# A minibinder for a HigA2-like protein

The target is the HigA2-like helix-turn-helix domain-containing protein from Crocosphaera watsonii.

Target sequence: MTEEPLELVHGSGNVYKDMGDGEADVRQAKALLAAEIIKVLDQEDLSTRQAQEKTGVDHSEFVRIRGANLRRFTIDRLILILGRLNHNVEISVTTHPKQRDFSSTP

Starting binder: PKKYVVRGLGGGYYFVAESKEELEKYVRKLLGFPPNYFYPINLDDLTEEQQEYLRKIYEKTKKAYKKILNQ

The predicted pose of the binder on its target:
Amino acid sequence: MTEEPLELVHGSGNVYKDMGDGEADVRQAKALLAAEIIKVLDQEDLSTRQAQEKTGVDHSEFVRIRGANLRRFTIDRLILILGRLNHNVEISVTTHPKQRDFSSTP
Amino acid sequence: PKKYVVRGLGGGYYFVAESKEELEKYVRKLLGFPPNYFYPINLDDLTEEQQEYLRKIYEKTKKAYKKILNQ
Repeated sequence: MTEEPLELVHGSGNVYKDMGDGEADVRQAKALLAAEIIKVLDQEDLSTRQAQEKTGVDHSEFVRIRGANLRRFTIDRLILILGRLNHNVEISVTTHPKQRDFSSTP
Repeated sequence: PKKYVVRGLGGGYYFVAESKEELEKYVRKLLGFPPNYFYPINLDDLTEEQQEYLRKIYEKTKKAYKKILNQ
């Protein structure tokens, strides 16, 4: 029996990087922190206004987070919001030298 | 769509859907377990080329899901 392979997309692990975004590392970091905030809101069944009452953070910020509208957030603001939701953030940083552009490599 | 939901952390395969529920459906069938991690991406923050990249992954995710359902 001939097995038909699935055509799945393999990536670097940073989808912003794979789409050529100039701020990919920062955008992925913000997206990951936003996902954690959303997970907490969902796990605790908090509306954006209930999250405001718990944190003192304006509910419009939680609306933007749920919509992934993150351009006005910084990484430190998102970490602060998690702290106000009673969640600690532990960060591990690994870096690698940038590689040359493979699209031009023979 | 106003956003996609993306699963793909580390050096693995990307899966994309238009909602958390849709993504979970695809990942459960294709990997055998629910996505333990995923995040939303707002399309308004992307160029047309970036949107097209995600759209292509979404179409491949759907195609793979349908192929497995028909086996």

Every structure here, and every verdict on whether binding rises, falls or holds, is computed rather than measured.

## The binder's turn and second helix

We begin with G12A+L54Q, which is predicted to be very harmful. In the turn before binder strand 2, A12 keeps the backbone hydrogen bond to target G11 and adds one to target H10. In helix 2, Q54 lies against target M19, as the leucine did. Elsewhere, contacts with target P5, V15 and R66 disappear. Perhaps the turn needs glycine's flexibility, or a polar amide suits methionine poorly; the pair cannot tell us which.

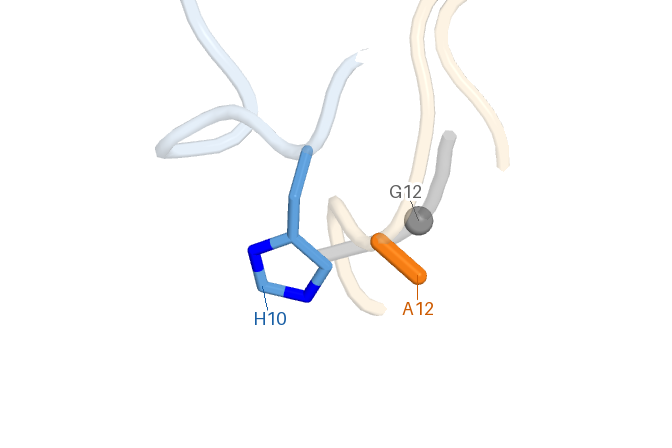
G12A near target H10, with the old side chain in gray, the new one in orange and target residues in blue. These views use one predicted model apiece and draw its polar contacts as dashes; the discussion ignores those that don't recur across predictions.

Next, Q50E+K63R is predicted to be harmful. Binder Q50 touches target M19 and hydrogen-bonds to target D21. Glutamate keeps the first contact but replaces the second with two negative charges close together. That repulsion may outweigh the salt bridge that binder R63 makes with target E7, which the lysine only brushed.

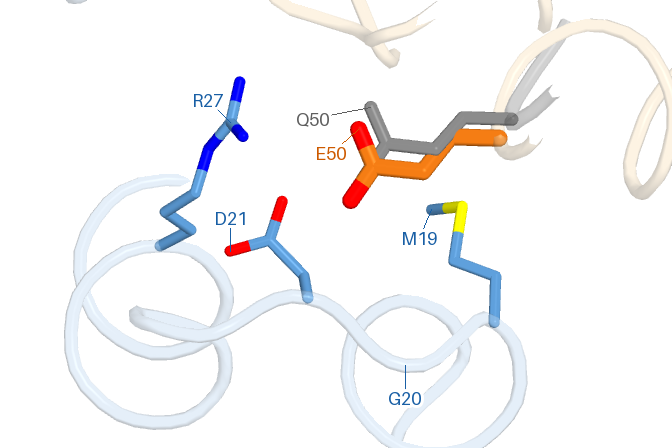
Q50E with target M19, G20, D21 and R27.

## Strand 2 and the end of strand 3

Still on the starting sequence, Y13A+N42Q is predicted to be harmless. Even without a ring, binder position 13 touches target L8 and H10. In strand 3, Q42 preserves the hydrogen bond to the backbone of target G67 and the contact with A68, and also reaches N69. With no overall gain, we leave the parent sequence as it is.

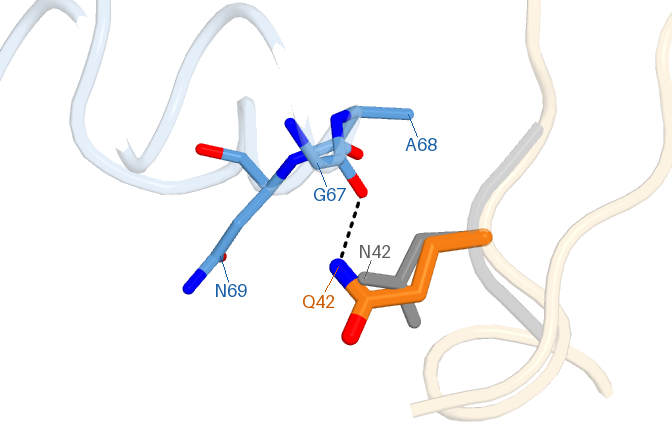
N42Q beside target G67, A68 and N69.

F15M+I68K is also predicted to be harmless. Binder M15 only grazes target L8, where the phenylalanine sat firmly, and K68, near the end of helix 2, gives up the isoleucine's contact with target L6. Binder A64 now meets target L8, which may compensate. Neither substitution is kept.

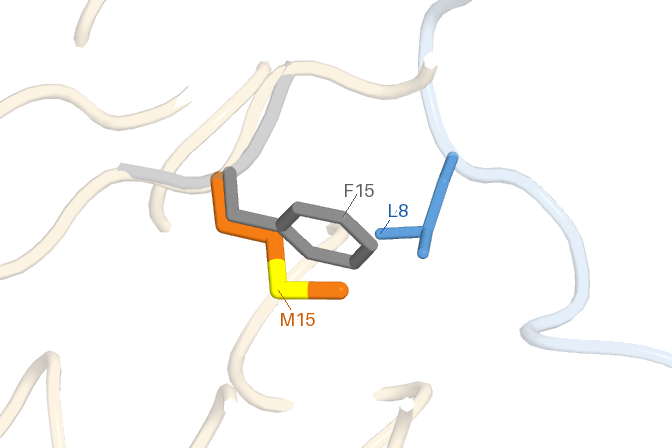
F15M next to target L8.

For F15L+N42W, the predicted effect is harmful. Leucine maintains the contact with target L8. Tryptophan still bonds to the backbone of target G67, but leans on that glycine instead of A68, and binder K3 loses its bond to target R66. Since glutamine was tolerated at 42, bulk is a plausible problem, though the leucine may contribute.

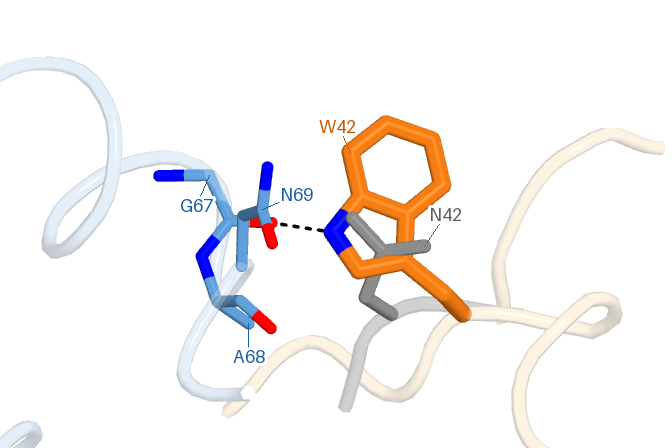
N42W with target G67, A68 and N69.

The design K3E+D45W is predicted to be harmless, and is not carried forward. Near the binder's N-terminus, E3 loses the lysine's hydrogen bond to the backbone of target R66. In the loop after strand 3, W45 gives up a backbone bond to target R27 and a salt bridge with R71, and rests against target N69, L70 and R71. Broad packing may be standing in for the polar contacts.

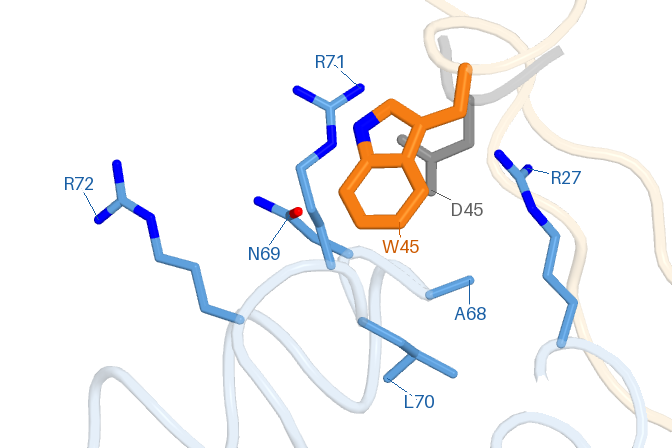
D45W among target R27, A68, N69, L70, R71 and R72.

## The paired strand and the target's helices

Now take Y14N+I41V, which is predicted to be helpful. Binder Y14, in strand 2, spreads over target G11, G13, V15 and D18 and bonds to the backbone from S12 to V15. Asparagine keeps just the backbone pairing with target V9 and the hydrogen bond to D18.

Meanwhile, binder V41 touches target Y16 as the isoleucine did, and binder Y39 gains contacts with target Y16 and Q28. Smaller side chains may let strand 3 settle more snugly, although we cannot divide the credit. This design becomes the parent sequence.

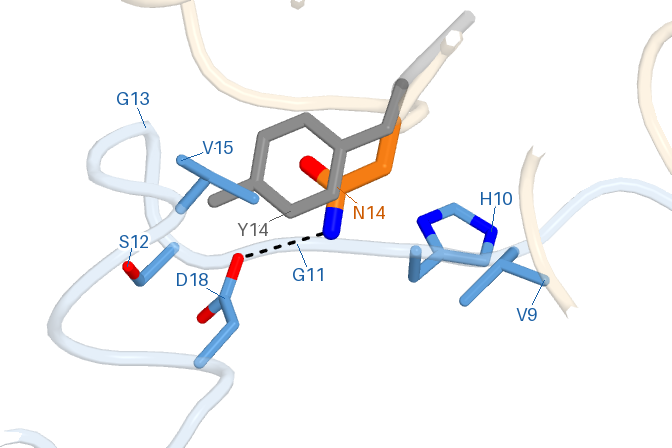
Y14N with target V9, H10, G11, S12, G13, V15 and D18.

On that background, Q50F+Y53E is predicted to be strongly harmful. Both positions are in helix 2. Phenylalanine still touches target M19 but cannot hydrogen-bond to D21. Glutamate largely abandons the tyrosine's packing against target D18 and M19, and brings negative charge toward an acidic patch. Binder Y39 also loses its new contacts. This face seems to favor a neutral hydrogen bonder beside a ring.

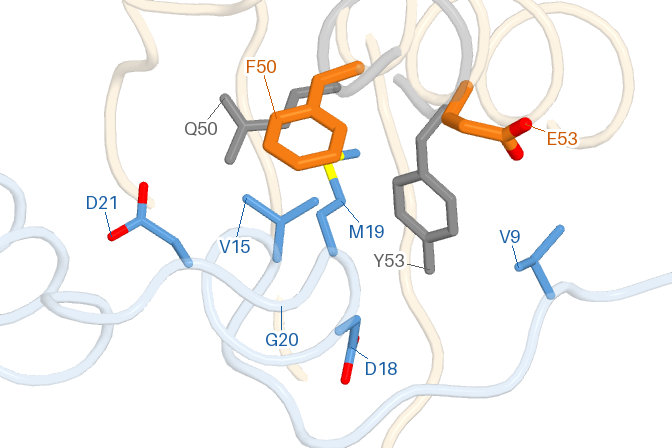
Q50F+Y53E with target V9, V15, D18, M19, G20 and D21.

F38P+Y39W is likewise predicted to be very harmful. In the parent sequence, F38 only skims target A35, while Y39 nestles among target V15, Y16, Q28, A31 and L32. The variant cannot be placed reliably on the target, so its contacts are unknown. Proline may disrupt strand 3, and tryptophan may overfill the tyrosine's site.

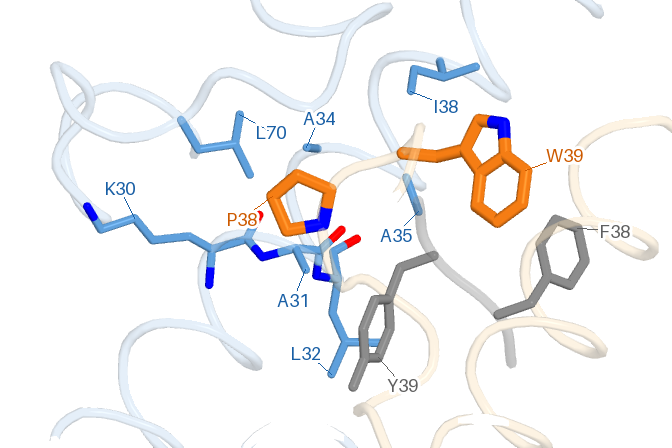
F38P+Y39W laid onto the earlier design's pose, with target K30, A31, L32, A34, A35, I38 and L70.

With R7F+D45E, we have a pair predicted to be helpful. Position 7, in binder strand 1, has no stable target contact before or after. Binder D45 forms a salt bridge with target R71; glutamate, one carbon longer, bridges both R27 and R71 and bonds to the backbone of L70 and R71. Extra reach is an attractive explanation, but F7 could also help the binder's fold. Both substitutions enter the parent sequence.

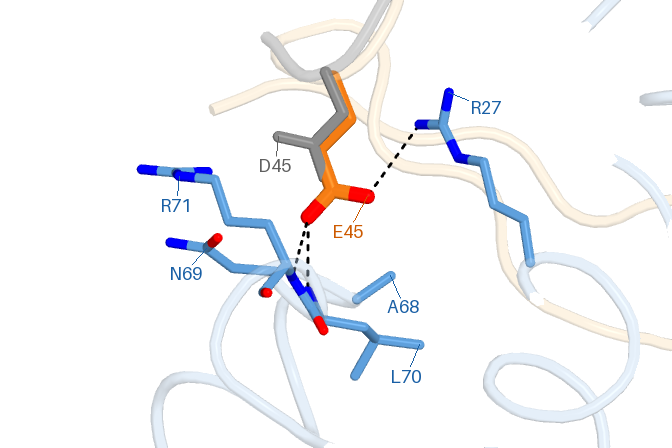
D45E with target R27, A68, N69, L70 and R71.

## Around the target's N-terminal loop

G8S+L9Y, in binder strand 1, is predicted to be harmless. Where glycine hardly reached target G13, serine touches G13 and N14 and bonds to their backbone. Tyrosine, like the leucine, only brushes the loop. The extra hydrogen bonds bring no clear gain, and the parent sequence stays.

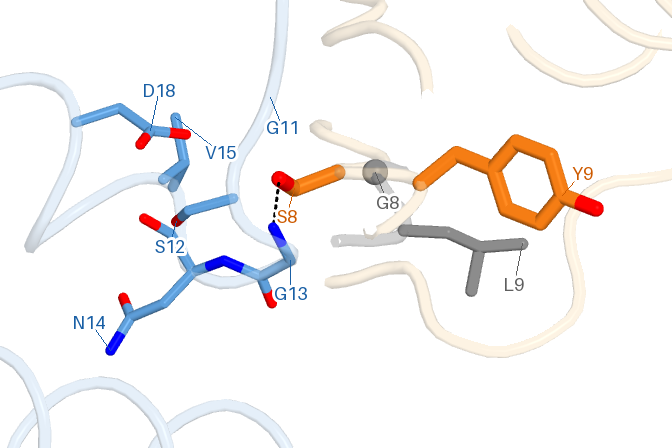
G8S+L9Y beside target G11, S12, G13, N14, V15 and D18.

We also pass over N14S+L46I, which is predicted to be harmless. Binder S14 keeps the backbone pairing with target V9 but loses the hydrogen bond to D18. In the loop before helix 2, I46 loosens the leucine's hold on target M19. Neither lost contact appears essential.

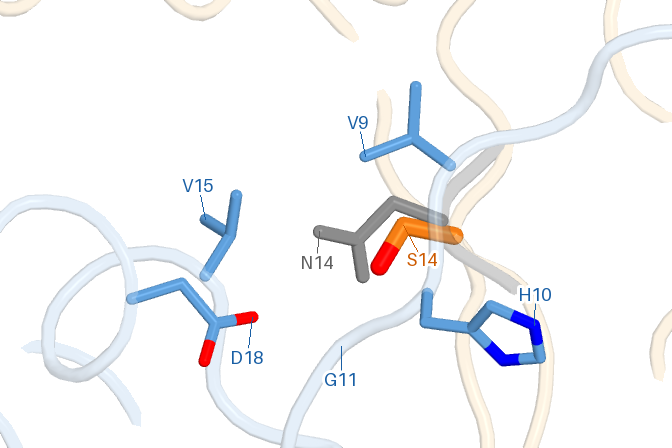
N14S with target V9, H10, G11, V15 and D18.

Y39M+L54I is predicted to be highly harmful. Methionine retains target Y16 and A31, but loses the tyrosine's packing against V15, Q28 and L32 and its hydrogen bonds to Q28 and the V15 backbone. Binder I54 still meets target M19. Position 39 is the likelier cause, since a flexible chain replaces neither a flat ring nor its hydroxyl.

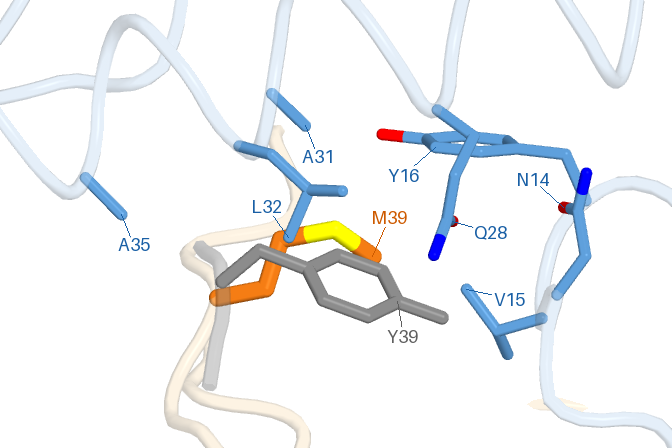
Y39M among target N14, V15, Y16, Q28, A31, L32 and A35.

Back at the turn, G12S+Y13N is predicted to be harmful. Binder S12 keeps glycine's backbone bonds to target H10 and G11. Binder N13 touches target L8 but loses the tyrosine's contacts with V9 and H10. Alanine was tolerated at 13 in an earlier background, so the trouble may be asparagine's polarity or, again, the loss of glycine.

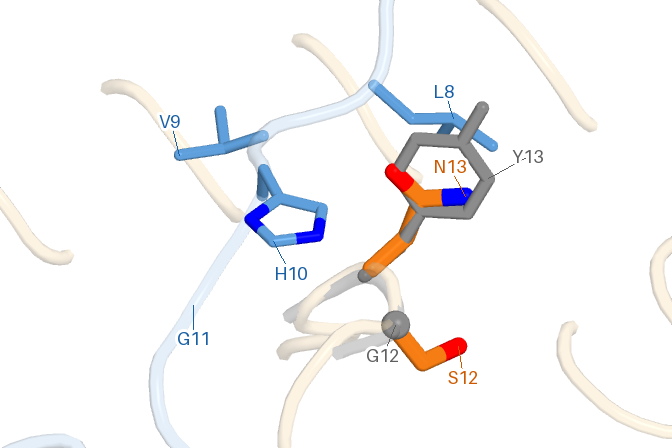
G12S+Y13N alongside target L8, V9, H10 and G11.

## Helix 2 and the neighboring strands

F38Y+L54I is predicted to be harmless and leaves the parent sequence unchanged. Either ring at binder position 38 only skims target A35, and isoleucine preserves the leucine's contact with target M19. Because L54I is tolerated here, Y39M probably accounts for the large loss when those two were combined.

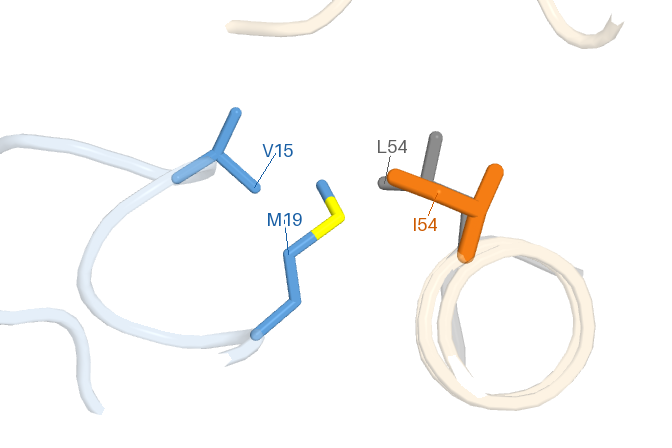
L54I with target V15 and M19.

The predicted effect of L9H+K60N is very harmful. Binder H9 loses the leucine's faint contact with target G11 to G13. In helix 2, N60 bonds to the backbone of target E7, which the lysine only grazed. These small changes explain little. Farther away, binder Y37 loses target L32 and binder Y39 loses target Y16, hinting at a wider shift.

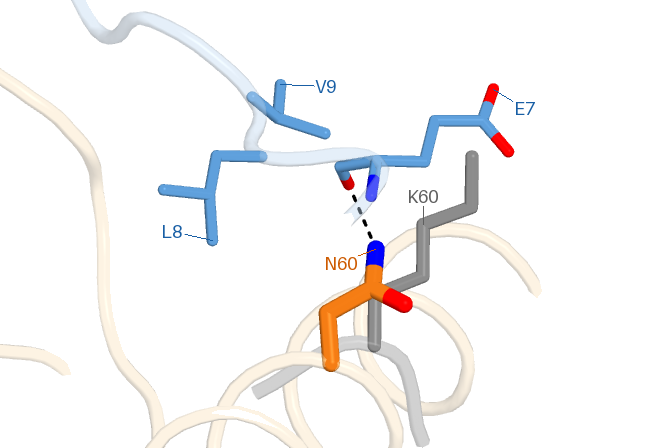
K60N near target E7, L8 and V9.

N14R+P40A, too, is predicted to be strongly harmful. Binder R14 keeps the pairing with target V9, reaches G11 and G13, and forms a salt bridge with D18. But A40 largely surrenders the proline's packing against target A31, A35 and A68, and binder Y39 loses target Y16. Proline's shape and rigidity may matter, or arginine may crowd the loop.

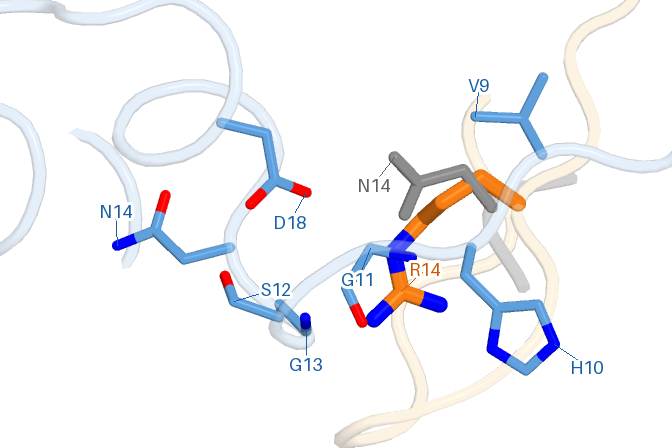
N14R with target V9, H10, G11, S12, G13, N14 and D18.

N14Y+K67E restores the original tyrosine and is predicted to be harmful. The ring again spreads across the target loop, and again binder Y39 lacks its contact with target Y16. In helix 2, E67 loses the lysine's bonds to the backbone of target E4 and P5 and nearly leaves L6. Bulk at 14 and negative charge near target E4 are both plausible costs.

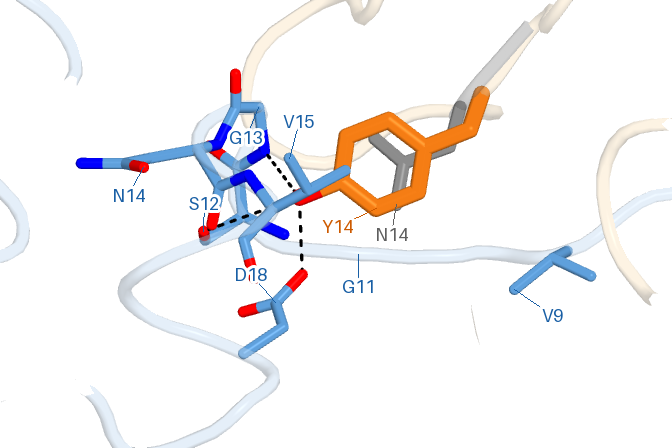
N14Y with target V9, G11, S12, G13, N14, V15 and D18.

Y37H+F38T, in strand 3, is predicted to be helpful. Histidine keeps the tyrosine's contact with target L32, and also touches G13 and bonds to its backbone. Threonine, like the phenylalanine, only brushes target A35, but generally suits a strand well. Either could contribute, and the gain comes even though binder E45 loses its hydrogen bonds involving backbone atoms. Both substitutions are kept.

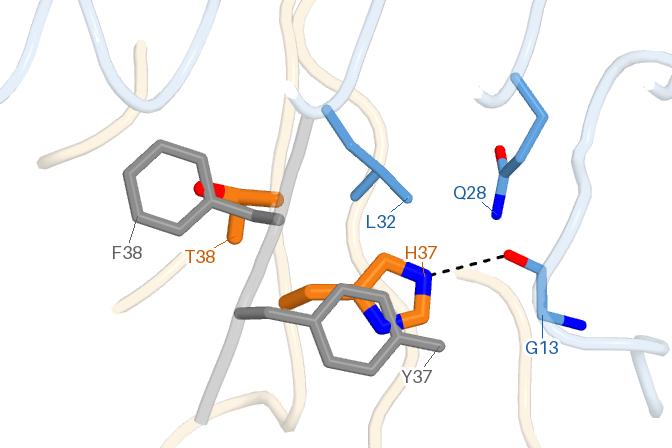
Y37H+F38T with target G13, Q28 and L32.

## What this target wants

The best design combines R7F+Y14N+Y37H+F38T+I41V+D45E. It is predicted to bind far better than the start, with a confidently modelled interface.

Final binder: PKKYVVFGLGGGYNFVAESKEELEKYVRKLLGFPPNHTYPVNLDELTEEQQEYLRKIYEKTKKAYKKILNQ

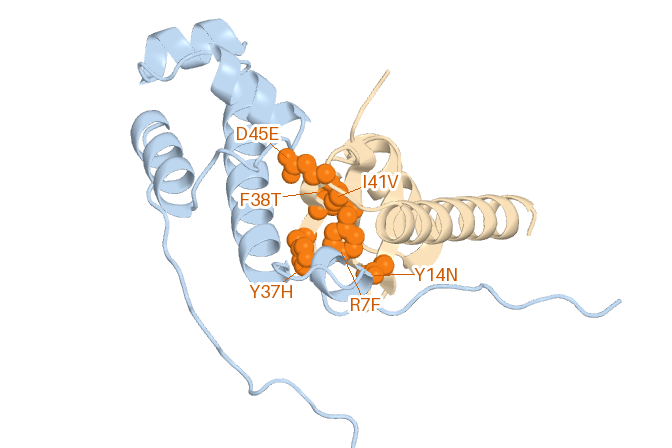
The final complex, with the target in pale blue, the binder in pale orange and side chains that differ from the start as orange spheres.

The predictions favor a binder whose strand 2 pairs with target V9, with a small polar side chain at 14 and glycine at 12. Strand 3 appears to carry the core: tyrosine at 39 among target V15, Y16, Q28, A31 and L32, followed by proline at 40, valine at 41 and an amide at 42 for the backbone of target G67. Histidine at 37 suits target G13 and L32, and glutamate at 45 spans target R27 and R71.

In helix 2, they favor a neutral Q50 facing target D21, with Y53 and leucine or isoleucine at 54 covering target M19. Lysines at 60 and 67 complement the target's acidic N-terminal stretch.

The models argue against acids at binder positions 50, 53 and 67, large side chains at 14 and 42, proline at 38, and replacing G12, Y39 or P40. Because substitutions came in pairs, each of these preferences remains an inference.